Target, the endoribonuclease YbeY from Candidatus Amesbacteria: MINTVIINELGYKVDRDGLLAAVEETIRSKGVKERTEIVISLVDEAEMKKLHKQYMETDETTDVLSFPLEFDRVYPDGITRLGDIAVCVPVAERQARENGRSIQEEINFLVRHGAMHLLGVHHE

Starting antibody Fv: VH: EVQLVQSGAEVKKPGESLKISCKGSGYDFTDDWIGWVRQMPGKGLEWMGIINPSKLKIRYSPSFQGQVTISADKSITTAYLQWSSLKASDTAMYYCARYTGEESPPPFDLWGQGTLVTVSS VL: DIVMTQTPLSSPVTLGQPASISCRSSMSSLVLIFRRQSSWLQQRPGQPPRLLIYELYVRYSGVPDRFSGSGAGTDFTLKISRVEAEDVGVYYCMQYPFFRVTFGGGTKVEIK

The two are predicted to dock like this:
Amino acid sequence: MINTVIINELGYKVDRDGLLAAVEETIRSKGVKERTEIVISLVDEAEMKKLHKQYMETDETTDVLSFPLEFDRVYPDGITRLGDIAVCVPVAERQARENGRSIQEEINFLVRHGAMHLLGVHHE
Amino acid sequence: EVQLVQSGAEVKKPGESLKISCKGSGYDFTDDWIGWVRQMPGKGLEWMGIINPSKLKIRYSPSFQGQVTISADKSITTAYLQWSSLKASDTAMYYCARYTGEESPPPFDLWGQGTLVTVSS
Amino acid sequence: DIVMTQTPLSSPVTLGQPASISCRSSMSSLVLIFRRQSSWLQQRPGQPPRLLIYELYVRYSGVPDRFSGSGAGTDFTLKISRVEAEDVGVYYCMQYPFFRVTFGGGTKVEIK
């Protein structure tokens, strides 16, 4: 079972089922075992800049950030935790216009990218 | 035995300087972070700051920035907490704790025994 | 910075009965990273703090299995299934993401 938690405190309009499907497809495509957890935070530009500068100590793009954990570690409750993904929705909105697709399609694309990063970074 | 050993209790007057120590024993702390925690009489734990002696990096809690000096001597695996001018409100128990930055051992698994500092007129 | 709100302040408990201590973090994003960087400490009277639970869920070596940790969102709970006399003391939650350490205010567990 893949548990995807979406944090959306600012109330952005998003298709949760589409987001969950995009994450699940990505995670399963890499052979991830059941009983995993992943968290997606939908944030504004101010929060993204804060996360990037304060916690990453690097200068990366502001559309998506990934915070990987150990994908091969099972916690005492039997769950493997893959990590957090932060998506900057205002940036995704601008990118959706540039790429000629819906905001939801752009968010799904960024979330797939973030999920791949969580899985790829842990492969040593 | 792996330990953090702190310097002994201090009785001071306001305005005096003081430097207390936290020394690694049975373990090389070269790449570890050593943090300092204050506990005022009957109160909770307060974070003061942390140092990596090897990287020469220090991070202070905002509440303690400019109030104390954290330093280290990596050659003897010792961290220090220092006041240039003590106040009565500095009366507290002071602990050090390690944070290896590694998955194992877990962060803050090892604590010093504490150094009681008493500052009275 | 992060504020850790811990409840109750005092938990008088009959020997052999359960105790539950709650902590809430003001950090509402990056929940998994901050849970991984969350611990419970025990401070017995006259002693330094000691690590009980790390990574919110994992008992440290030598900690009895009557202690367990759990979390949901920004809320974490420490449970003692059957309180023993040796469990008297003050319990602190803490988070330490990226060397930014914050403690909860503490919960005093006493035998009534």

The site on YbeY spans strand residues E37 to S41, F67 and D84, a helix carrying L51 and Y55, and a loop running from L69 to R81. In the starting design, CDR-L1 lies along the strands and hydrogen-bonds to D84 through its backbone, while CDR-L2 meets the loop and CDR-L3 the helix. Binder residues are prefixed VH or VL, and unprefixed residues belong to the target. Numbering is sequential along each chain. All structures and changes in binding here are computed, not measured. Each step makes one substitution in the parent, the best design so far.

## Step 1: VH E103A

Were the binder to take on VH E103A, the predicted result would be a loss of binding. VH E103, in CDR-H3, sits near the like-charged E70, so removing its charge might seem helpful. Yet the alanine variant cannot be placed reliably on the target, leaving no contacts to explain the loss. The starting design remains the parent.

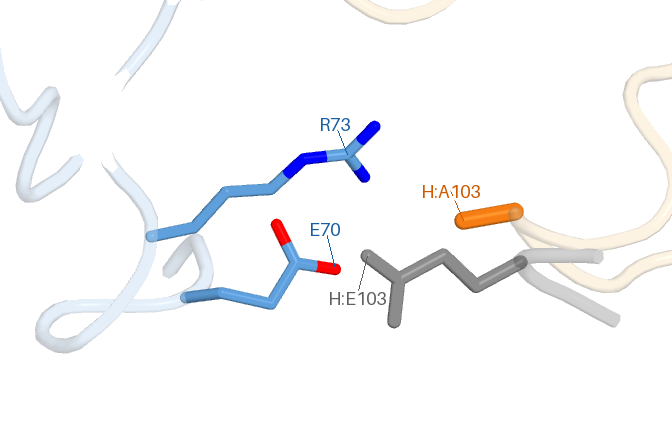
VH E103A laid onto the parent's pose near E70 and R73, with the old side chain gray, the new one orange and target residues blue. Each close-up shows one of several predicted models, with close polar atoms joined by dashes; some don't hold up in repeat predictions, and the text doesn't count them.

## Step 2: VL L30V

Checked in silico, VL L30V looks like a downgrade. The CDR-L1 leucine nestles against L51, F67 and D84, whereas the valine variant has no dependable binding position. Valine is shorter and branches closer to the backbone, so it may fail to fill this largely hydrophobic pocket. Leucine stays.

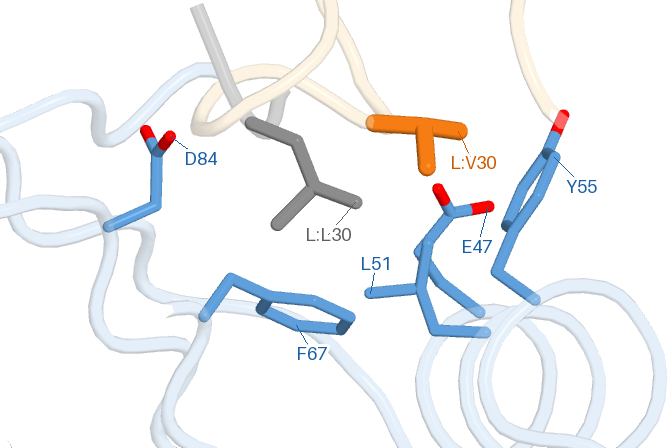
VL L30V laid onto the parent's pose, with E47, L51, Y55, F67 and D84.

## Step 3: VL Q37F

The predicted grip of the VL Q37F variant tightens greatly. The CDR-L1 glutamine has no lasting target contact, and the phenylalanine only grazes L69. Elsewhere, the VL S26 backbone gains hydrogen bonds to K50 and Q54, and VL M27 settles against Y55. VL S29 loses its hydrogen bond to E47, and VL V58 leaves P76.

So light a touch hardly accounts for the gain, which suggests that the ring acts indirectly, perhaps by shaping CDR-L1. This variant becomes the parent.

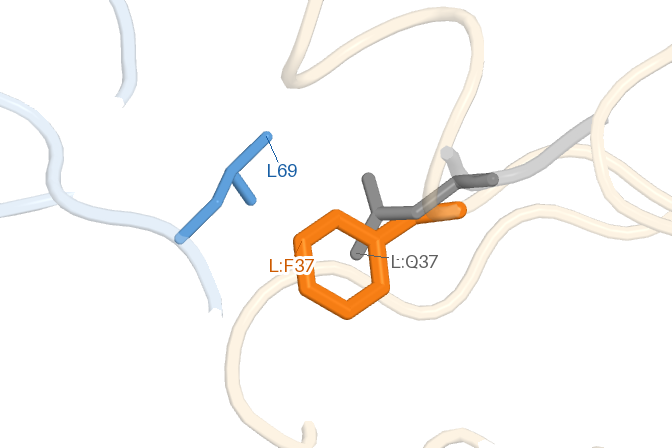
VL Q37F beside L69.

## Step 4: VH P105S

When VH P105S is introduced into the parent, predicted binding holds about steady. Neither proline nor serine at this CDR-H3 position keeps contact with the target. VH E103 stops resting against R73, at little apparent cost. The substitution is not kept.

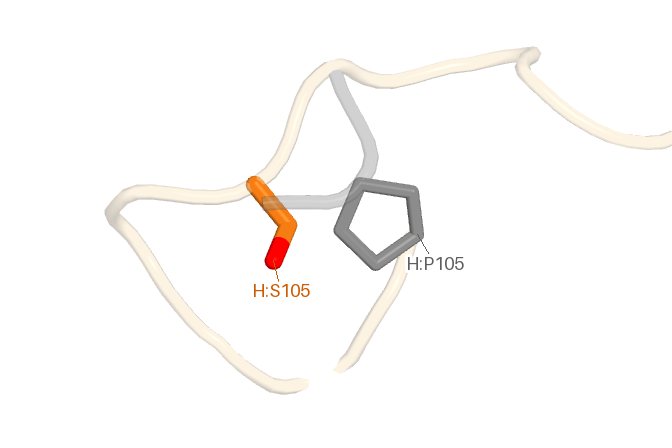
VH P105S, with no target residue near enough to draw.

## Step 5: VL L30V

The VL L30V variant, now made alongside VL F37, is predicted to be a far weaker binder than the parent. Leucine again lies against L51, F67 and D84, and valine again leaves the binder's placement uncertain. The need for leucine's shape seems to hold in both backgrounds, and the parent is unchanged.

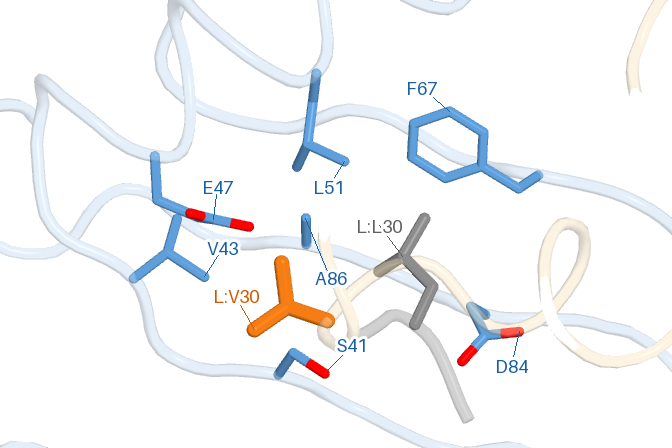
VL L30V laid onto the parent's pose, among residues including V43, L51, F67, D84 and A86.

## Step 6: VL R35L

Were the parent to take on VL R35L, the expected result would be an improvement in binding. The CDR-L1 arginine sits close to R81, another positive charge. Leucine makes no consistent contact in this variant, so relief of repulsion is a plausible cause.

The loop's other contacts also shift. VL S29 gains a backbone hydrogen bond to S41 and both touches and hydrogen-bonds to E47. VL S26 and VL S28 lose their backbone bonds to Q54, and VL S28 leaves L51. The substitution is carried forward.

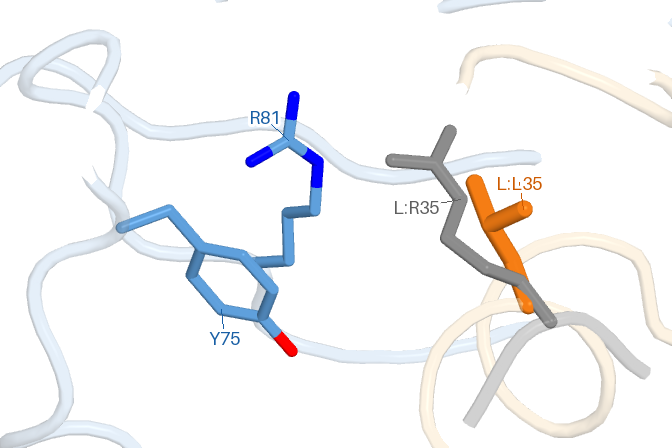
VL R35L with Y75 and R81.

## Step 7: VL R100L

In the computed comparison, VL R100L looks like an upgrade. Arginine and leucine at this CDR-L3 position both lean on Y55, but leucine may do so without the cost of partly burying a charge. The VL S28 backbone also gains a hydrogen bond to S41, VL L56 meets Y75, and VL Y57 hydrogen-bonds to R73. VH E103 loses both its salt bridge with R73 and its closeness to E70. This variant is the new parent.

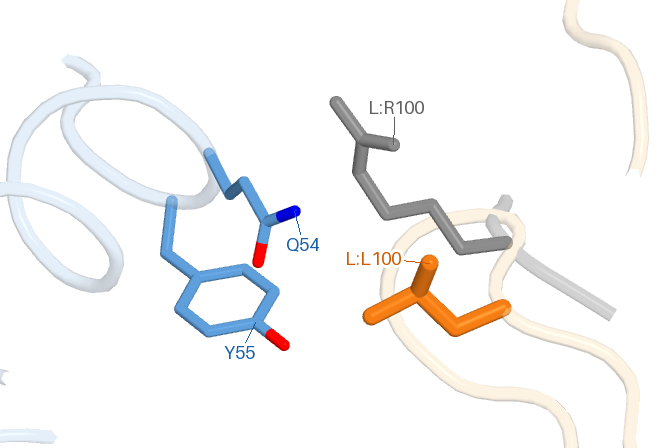
VL R100L with Q54 and Y55.

## Step 8: VL Y57W

The modelled grip of the VL Y57W variant neither tightens nor loosens appreciably. The CDR-L2 tyrosine lies against Y75 and P76 and hydrogen-bonds to R73. Tryptophan keeps the packing but lacks the bond, and VL R36 also stops pressing on R73. An aromatic face against this loop may matter more than the hydrogen bond. The parent keeps tyrosine.

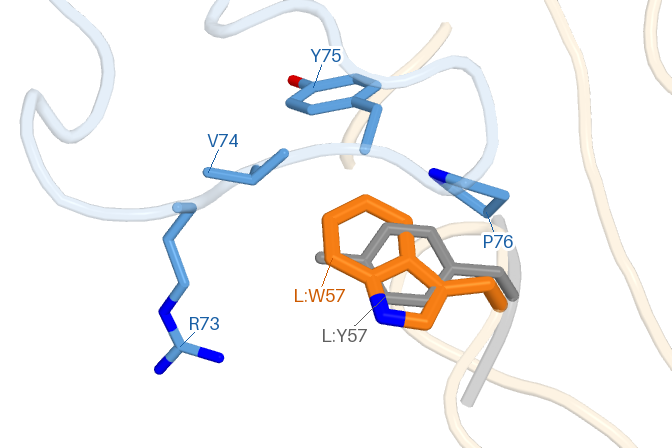
VL Y57W with R73, V74, Y75 and P76.

## Step 9: VL F98V

When VL F98V enters the parent, predicted binding declines sharply. The CDR-L3 phenylalanine spans Y55 on the helix and F67 on the strand, while valine reaches only Y55. That probably leaves a gap in an aromatic cluster. CDR-L1 suffers too, as VL S28 loses its bond to S41, VL S29 its packing with E47, and VL R36 its packing with R73. The substitution is dropped.

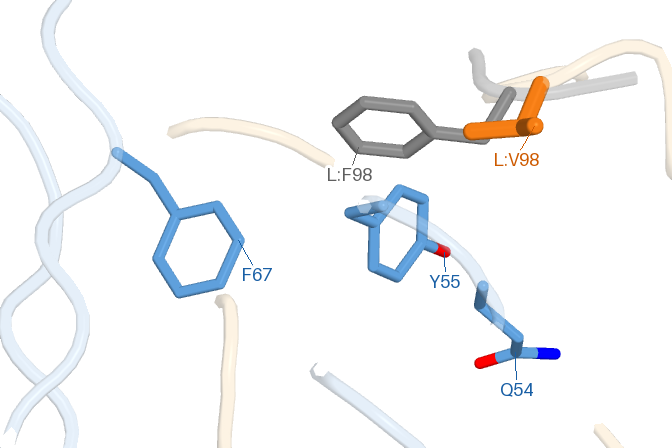
VL F98V with Q54, Y55 and F67.

## Step 10: VL R36F

The VL R36F variant is about level with the parent in predicted binding. The CDR-L1 arginine lies along L69, R73 and Y75, forming a salt bridge with E70 but sitting near the positive charge of R73. Phenylalanine sheds both attraction and repulsion, and contacts L69, Y75 and R81.

Nearby gains, such as VL V31 against I7, accompany losses, such as VL V31 against V39. The changes seem to cancel, and arginine stays.

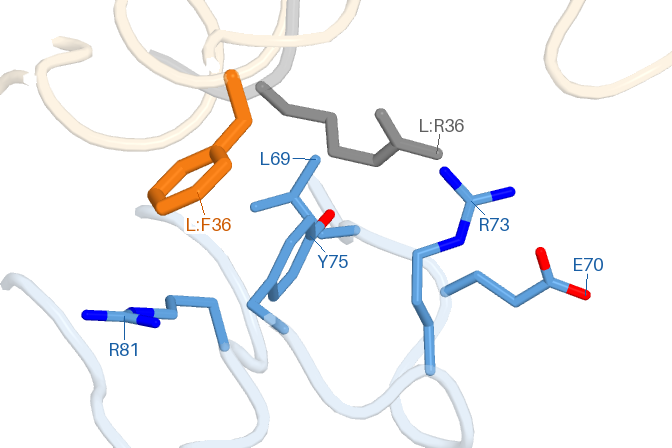
VL R36F with L69, E70, R73, Y75 and R81.

## Step 11: VH L56S

Were the binder to take on VH L56S, essentially no change in binding would be expected. This CDR-H2 position has no persistent target contact with either side chain, so there is probably little to gain or lose. The parent stands.

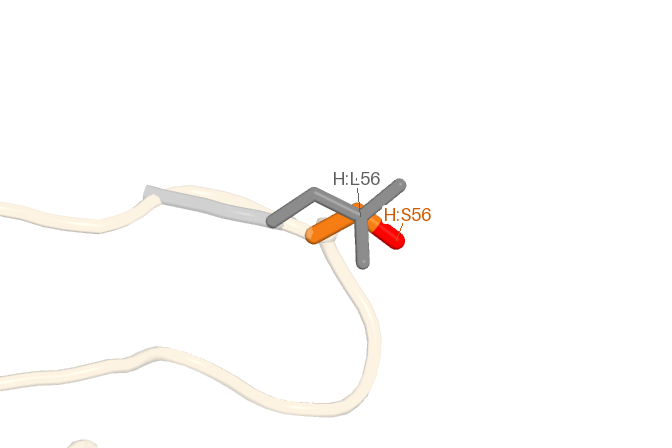
VH L56S, with no target residue within drawing range.

## Step 12: VH R59T

Checked by computation, VH R59T looks like a downgrade. The CDR-H2 arginine, which forms a salt bridge with E57 in the starting design, only brushes Q54 in this parent. Threonine holds no regular contact.

That small local change explains little, so the cost may arise elsewhere. VL L32 loses its packing with D84, VL L56 leaves Y75, VL Y57 loses its bond to R73, and VH E103 is again near E70. Arginine is retained.

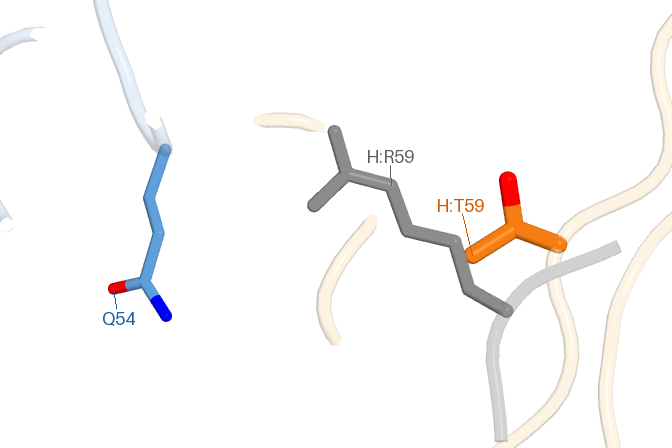
VH R59T beside Q54.

## Step 13: VL I33F

The predicted grip of the VL I33F variant loosens greatly. The CDR-L1 isoleucine fits against F67 and L69 while its backbone hydrogen-bonds to D84. Phenylalanine keeps F67 and the bond but loses L69.

The bulkier ring may unseat the loop, since VL S28 loses its bond to S41 and VL S29 its packing with E47 and L51. New contacts from VL V31 to I7 and from VL Y57 to D77 and R81 apparently cannot compensate. Isoleucine stays.

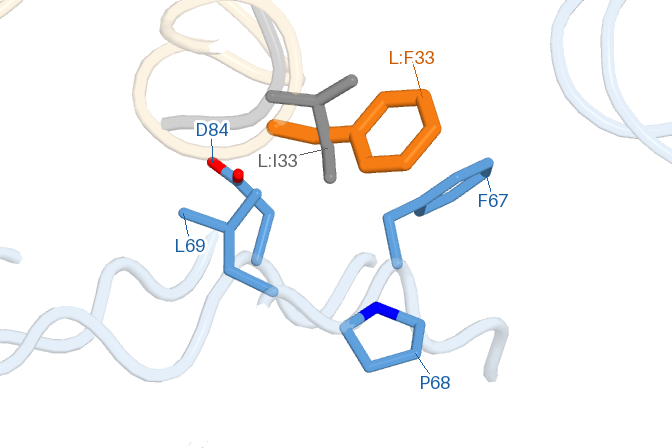
VL I33F with F67, P68, L69 and D84.

## Step 14: VL L30F

When VL L30F is introduced, computed binding falls steeply. In this parent, leucine contacts L51, Y55 and F67. Phenylalanine keeps L51 and F67 but trades Y55 for A86. VL L35 gains Y75, while VL S28 loses its bond to S41, VL S29 leaves L51, and VL L32 loses its packing with D84.

Taken with the valine results, this suggests a pocket that selects for size and shape as well as hydrophobicity. The substitution is not kept.

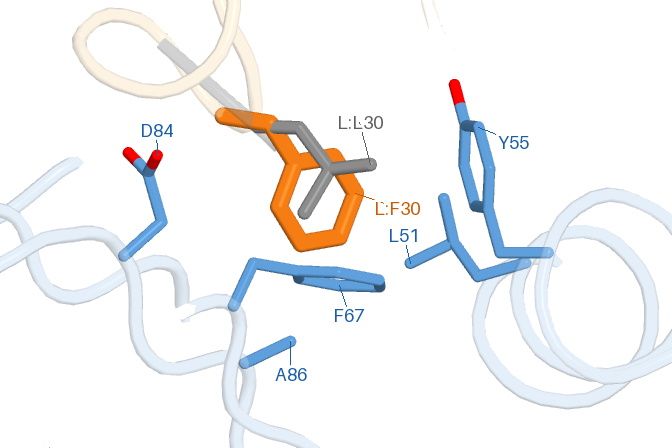
VL L30F with L51, Y55, F67, D84 and A86.

## Step 15: VL F98I

The VL F98I variant is modelled as a far weaker binder than the parent. Like valine, isoleucine keeps Y55 but misses F67. VL S28 again loses its bond to S41, and VL R36 its packing with R73, although VH K57 gains a salt bridge with E57. Both branched side chains seem to lack the reach of the ring, and phenylalanine remains.

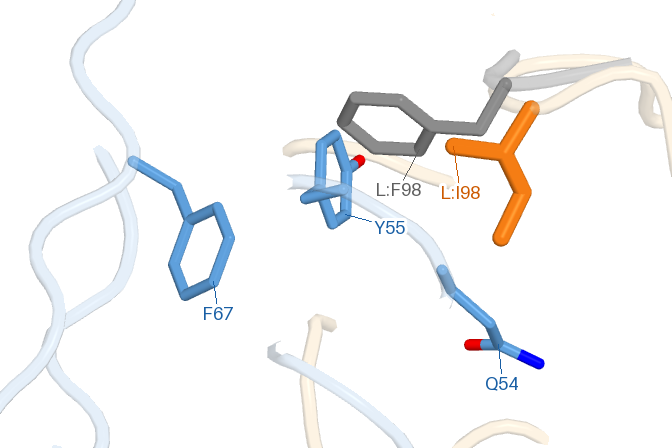
VL F98I with Q54, Y55 and F67.

## The best design

The best design carries VL Q37F, VL R35L and VL R100L. It is predicted to bind far better than the start, and its interface is modelled with confidence.

Final sequence: VH: EVQLVQSGAEVKKPGESLKISCKGSGYDFTDDWIGWVRQMPGKGLEWMGIINPSKLKIRYSPSFQGQVTISADKSITTAYLQWSSLKASDTAMYYCARYTGEESPPPFDLWGQGTLVTVSS VL: DIVMTQTPLSSPVTLGQPASISCRSSMSSLVLIFLRFSSWLQQRPGQPPRLLIYELYVRYSGVPDRFSGSGAGTDFTLKISRVEAEDVGVYYCMQYPFFLVTFGGGTKVEIK

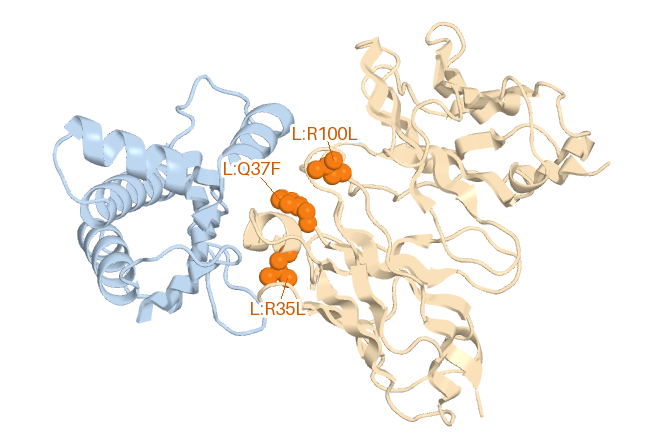
The final complex, with the target pale blue, the binder pale orange and the side chains that differ from the start as orange spheres.

## What the target wants

The predictions favor a CDR-L1 whose backbone hydrogen-bonds to S41 and D84, with well-fitted hydrophobic side chains around F67. They prefer leucine at VL 30 against L51, Y55 and F67, isoleucine at VL 33 against F67 and L69, and phenylalanine at VL 98 bridging Y55 and F67. VL L32 also lies broadly across the strands, though no step tests it.

Around this core, the predictions favor phenylalanine at VL 37 and leucine over arginine at VL 35 and VL 100. The target's loop is more tolerant, accepting tyrosine or tryptophan at VL 57 and arginine or phenylalanine at VL 36.

They argue against shrinking or enlarging VL L30, enlarging VL I33, replacing the VL F98 ring with a short branched side chain, or placing a positive charge beside R81. They also favor keeping VH R59 and VH E103, despite the sparse contacts of both.